# Changing a minibinder against alpha-ribazole phosphatase

The binder covers a surface of bacterial alpha-ribazole phosphatase made of helices and neighbouring loops, where nonpolar side chains lie among polar and charged ones. It is a 73-residue minibinder that faces this surface with its β-strands.

Target sequence: MTTIYLLRHGEITQNTPRRFIGQQDLPLTARGQEQILHAARYLADKNIQKLWCSPLSRCVLSAKIMGQVLDLEAHLVPDLREISLGAWEGLTQEEGKERFPGQFEARGQALTHFRPQSGESFADVHKRAWQAWTEINQDKSSTMAIVAHSGVNRVILCQILGLPLENLFRFDLDYASITTLGEKEGNFVVQNLNYLPYKF

Starting binder sequence: DLEEAREVMKLFEDEYEVDLSNFKLVFYYENSKFTIYFYLSDDEFVIVQRYGGKWYVLLETDDGAYYMEVDAE

All structures and binding outcomes here are computed, and only experiments could confirm them. Each design makes one change to the running best, which is initially the starting binder.

## Design 1: F27M

Q: Binder F27, on strand 1, rests against target V60 and K64. What does methionine do here?

A: The change is predicted to be deleterious, so F27 stays. The complex cannot be modelled reliably, which leaves the cause open.

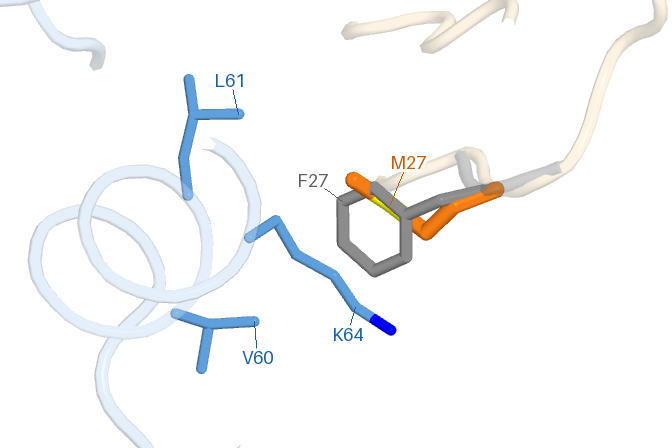
F27M overlaid on the earlier pose near target V60, L61 and K64, with the old side chain gray, the new one orange and target residues blue. Each close-up shows one of several predicted models, with close polar atoms joined by dashes; a bond that most other predictions lack is treated as absent in the text.

## Design 2: E60F

Q: On strand 4, binder E60 touches target L37 and forms a salt bridge with R41. How does phenylalanine compare?

A: It is predicted to be strongly beneficial, and E60F enters the running best. F60 lies against target Q33, E34 and L37, while the backbone of binder T61 hydrogen-bonds to target R41. Covering this helix with a broad ring probably outweighs the lost salt bridge.

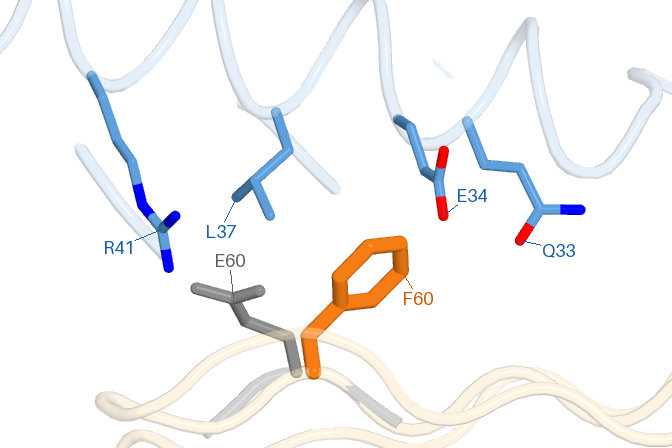
E60F beside target Q33, E34, L37 and R41.

## Design 3: F27M

Q: With F60 in place, binder F27 still touches target V60 and K64. What does methionine do in this setting?

A: Here F27M is predicted to be beneficial and is kept. M27 touches target K64, and binder F38 and F45 gain contacts with target I65 and L37, respectively, while contacts with target Q24 and D25 are lost. The value of this change seems to depend on how the rest of the binder sits.

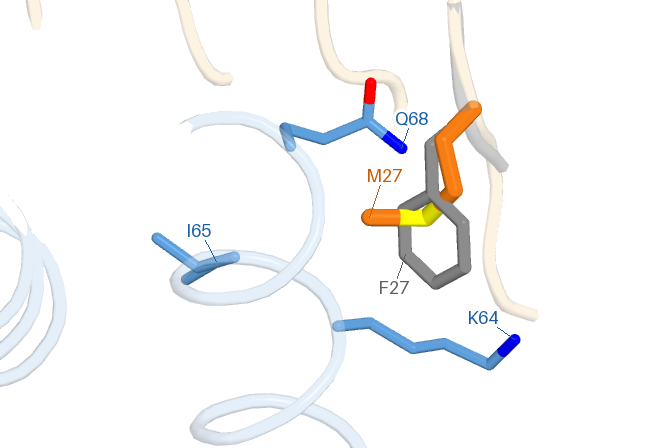
F27M near target K64, I65 and Q68, with the old binder overlaid on the new pose.

## Design 4: F34Y

Q: Binder F34, on strand 2, meets target loop residues L26 and P27. What follows from adding a hydroxyl?

A: The prediction is strongly deleterious, and F34 remains. Y34 keeps those contacts and adds a hydrogen bond to target S57, so the contacts do not explain the result. Partly burying the hydroxyl may cost more than the bond returns.

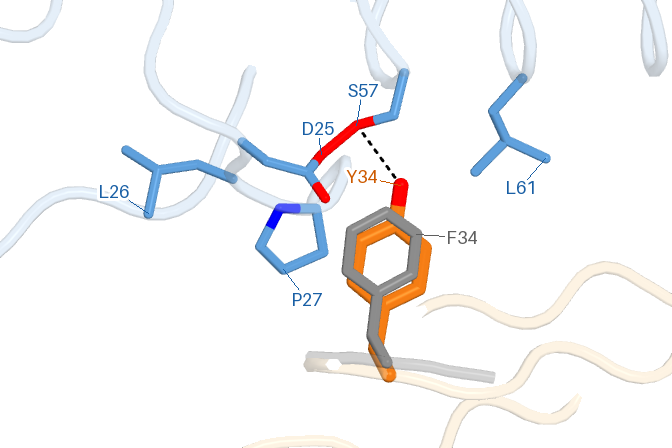
F34Y among target D25, L26, P27, S57 and L61.

## Design 5: F45D

Q: On strand 3, binder F45 sits against target L37 and V69. How does aspartate fare?

A: F45D is predicted to be strongly deleterious and is dropped. Its placement is uncertain, but a short, charged side chain is probably a poor partner for these nonpolar residues.

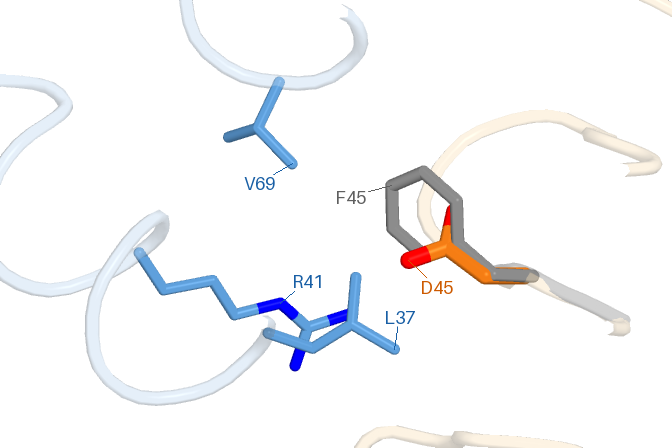
F45D overlaid on the earlier pose near target L37, R41 and V69.

## Design 6: Q49F

Q: Binder Q49, on strand 3, hydrogen-bonds to target Q33 and the backbone of L28. What happens with phenylalanine?

A: A strongly deleterious effect is predicted, so Q49 stays. No dependable arrangement of the complex emerges. The ring cannot make glutamine's hydrogen bonds, which is a plausible cause.

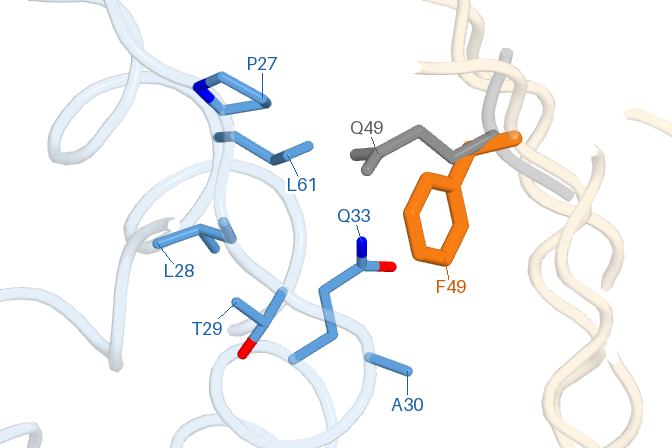
Q49F near target P27, L28, Q33 and L61.

## Design 7: I47T

Q: Binder I47, also on strand 3, touches target Q33 and I65. What does the smaller, polar threonine do?

A: It is predicted to be beneficial, and I47T carries forward. T47 hydrogen-bonds to target Q33. Threonine likely gives that amide a polar partner while keeping the β-branched shape that suits a strand.

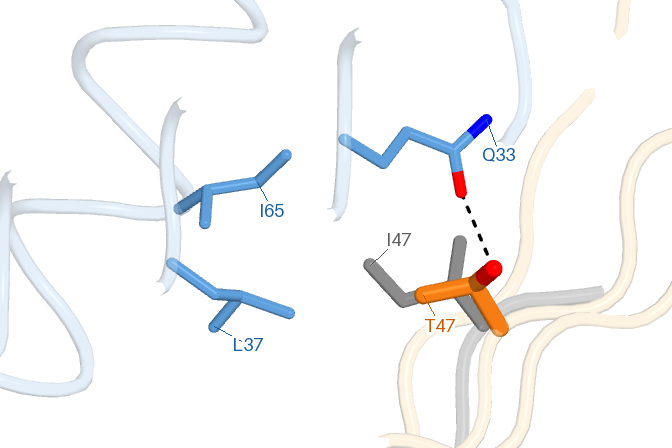
I47T beside target Q33, L37 and I65.

## Design 8: F60L

Q: Binder F60 now spans target E34, L37, H38 and R41. How does leucine compare?

A: Leucine is predicted to be strongly deleterious, so the running best keeps F60. L60 reaches target E34 and L37 but not H38 or R41, and binder Q49 loses its bond to target Q33. The ring's reach apparently matters beyond simply being nonpolar.

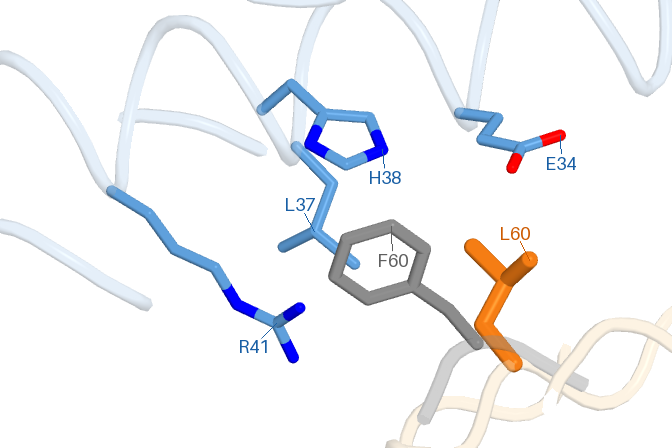
F60L against target E34, L37, H38 and R41.

## Design 9: F45Y

Q: The ring of binder F45 contacts target L37 and V69. What if it carries a hydroxyl?

A: The change is predicted to be neutral and is not adopted. Y45 holds the same contacts. Taken with F45D, this suggests that the ring's nonpolar surface is what counts.

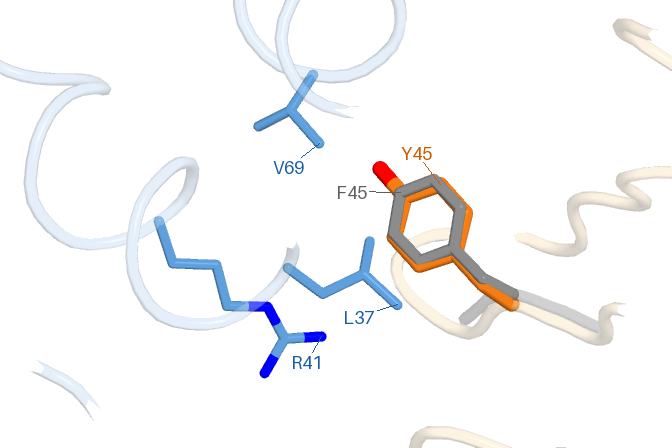
F45Y beside target L37, R41 and V69.

## Design 10: Q49E

Q: The amide of binder Q49 bonds to target Q33 and the L28 backbone. How does the similarly shaped glutamate fare?

A: Q49E is predicted to be strongly deleterious and is set aside. E49 keeps the bond to target Q33 but loses the one to L28. Charged glutamate cannot donate a hydrogen bond, so, as with Q49F, the missing amide is the likely cause.

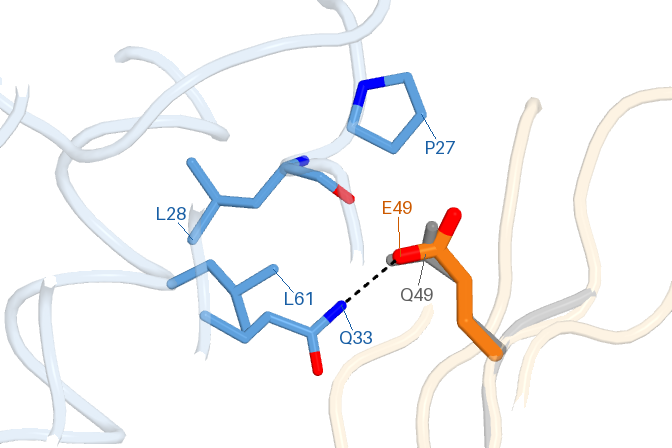
Q49E near target P27, L28, Q33 and L61.

## Design 11: K33L

Q: From a binder loop, K33 hydrogen-bonds to the backbone of target D25. What does leucine do there?

A: The predicted effect is strongly deleterious, and K33 is retained. L33 only grazes target D25 and L26, and binder Y29 trades contacts with target V60 and K64 for a bond to D25. Lysine's long, amine-tipped side chain may help position this edge of the binder.

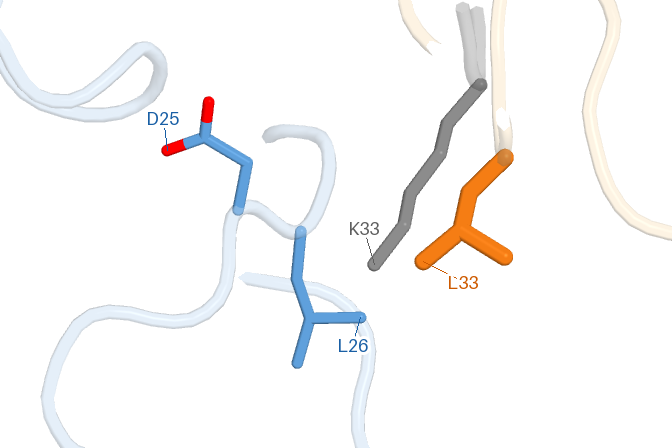
K33L beside target D25 and L26.

## Design 12: L40R

Q: Binder L40, on strand 2, makes no consistent contact with the target. What happens with arginine?

A: L40R is predicted to be beneficial and joins the running best. R40 hydrogen-bonds to the backbone of target Q68. Its length and donor groups probably let it extend the interface where leucine cannot.

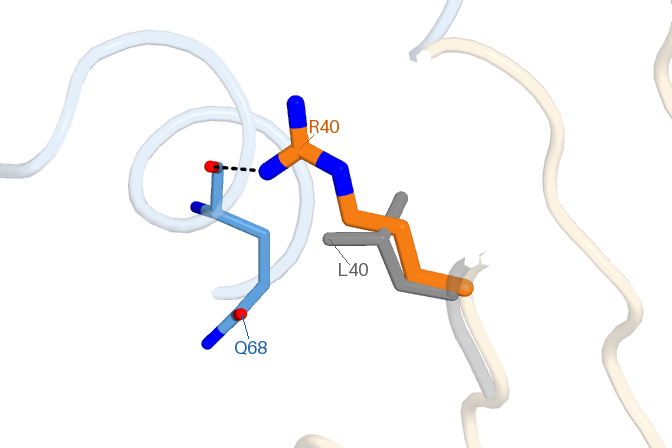
L40R beside target Q68.

## Design 13: V26K

Q: On strand 1, binder V26 leans on target Q68. How does lysine compare?

A: Lysine is predicted to be neutral, so V26 stays. K26 merely brushes target Q68, suggesting that this contact contributes little.

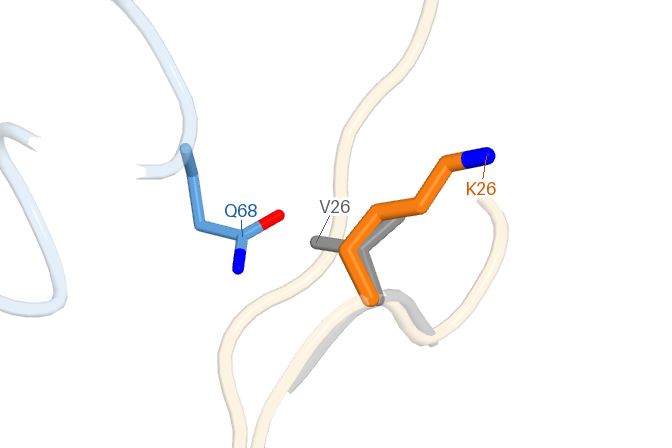
V26K near target Q68.

## Design 14: F34I

Q: Binder F34 now touches target P27 and S57. What follows when isoleucine replaces it?

A: The prediction is neutral, and F34 remains. The binder shifts, and I34 meets target D25, L26, P27 and S57, while binder V26 and M27 lose touch with target Q68. Gains and losses may cancel. Alongside F34Y, this hints that nonpolar character matters more here than a ring.

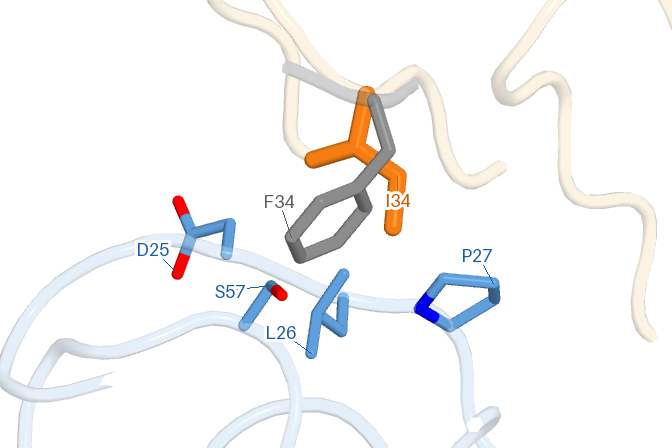
F34I near target D25, L26, P27 and S57, with the old binder overlaid on the new pose.

## Design 15: D62P

Q: Binder loop residue D62 forms a salt bridge with target R41. What does proline do?

A: D62P is predicted to be neutral and is not carried forward. P62 hardly reaches target R41. The salt bridge may be worth little, or a stiffer loop may offset its loss.

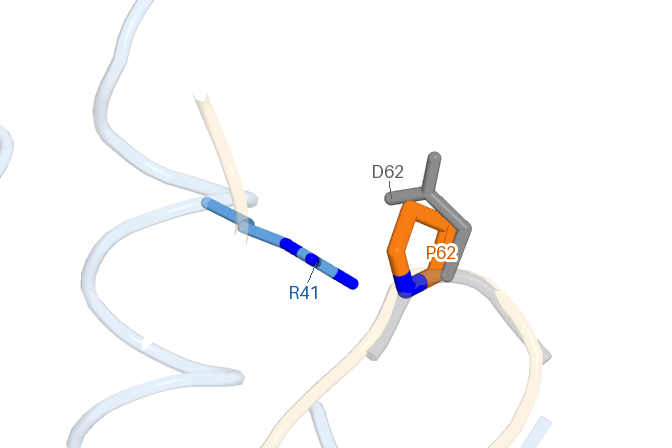
D62P beside target R41.

## The overall best: F27M, L40R, I47T and E60F

Design 12 is the overall best. It is predicted to be a large improvement on the start, and its interface is modelled with confidence.

Final binder sequence: DLEEAREVMKLFEDEYEVDLSNFKLVMYYENSKFTIYFYRSDDEFVTVQRYGGKWYVLLFTDDGAYYMEVDAE

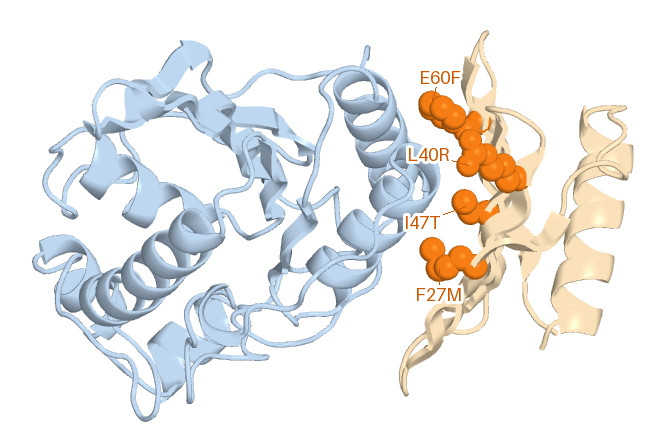
The final complex, with the target pale blue, the binder pale orange and the changed side chains as orange spheres.

## What this target wants from a binder

The predictions favor aromatic rings against the target's helices: phenylalanine at binder position 60, covering target E34, L37, H38 and R41, and phenylalanine or tyrosine at binder position 45, against target L37 and V69. Beside target P27, binder position 34 suits nonpolar phenylalanine or isoleucine. Methionine at binder position 27 is favored only in the design that already has F60.

They also favor well-placed hydrogen bonds. Binder Q49, K33 and R40 reach the target backbone at L28, D25 and Q68, respectively, and binder T47 and Q49 pair with target Q33. Binder positions 26 and 62 appear more tolerant.

In the binder, the predictions argue against aspartate at 45, leucine at 33 or 60, tyrosine at 34, and phenylalanine or glutamate in place of the amide at 49.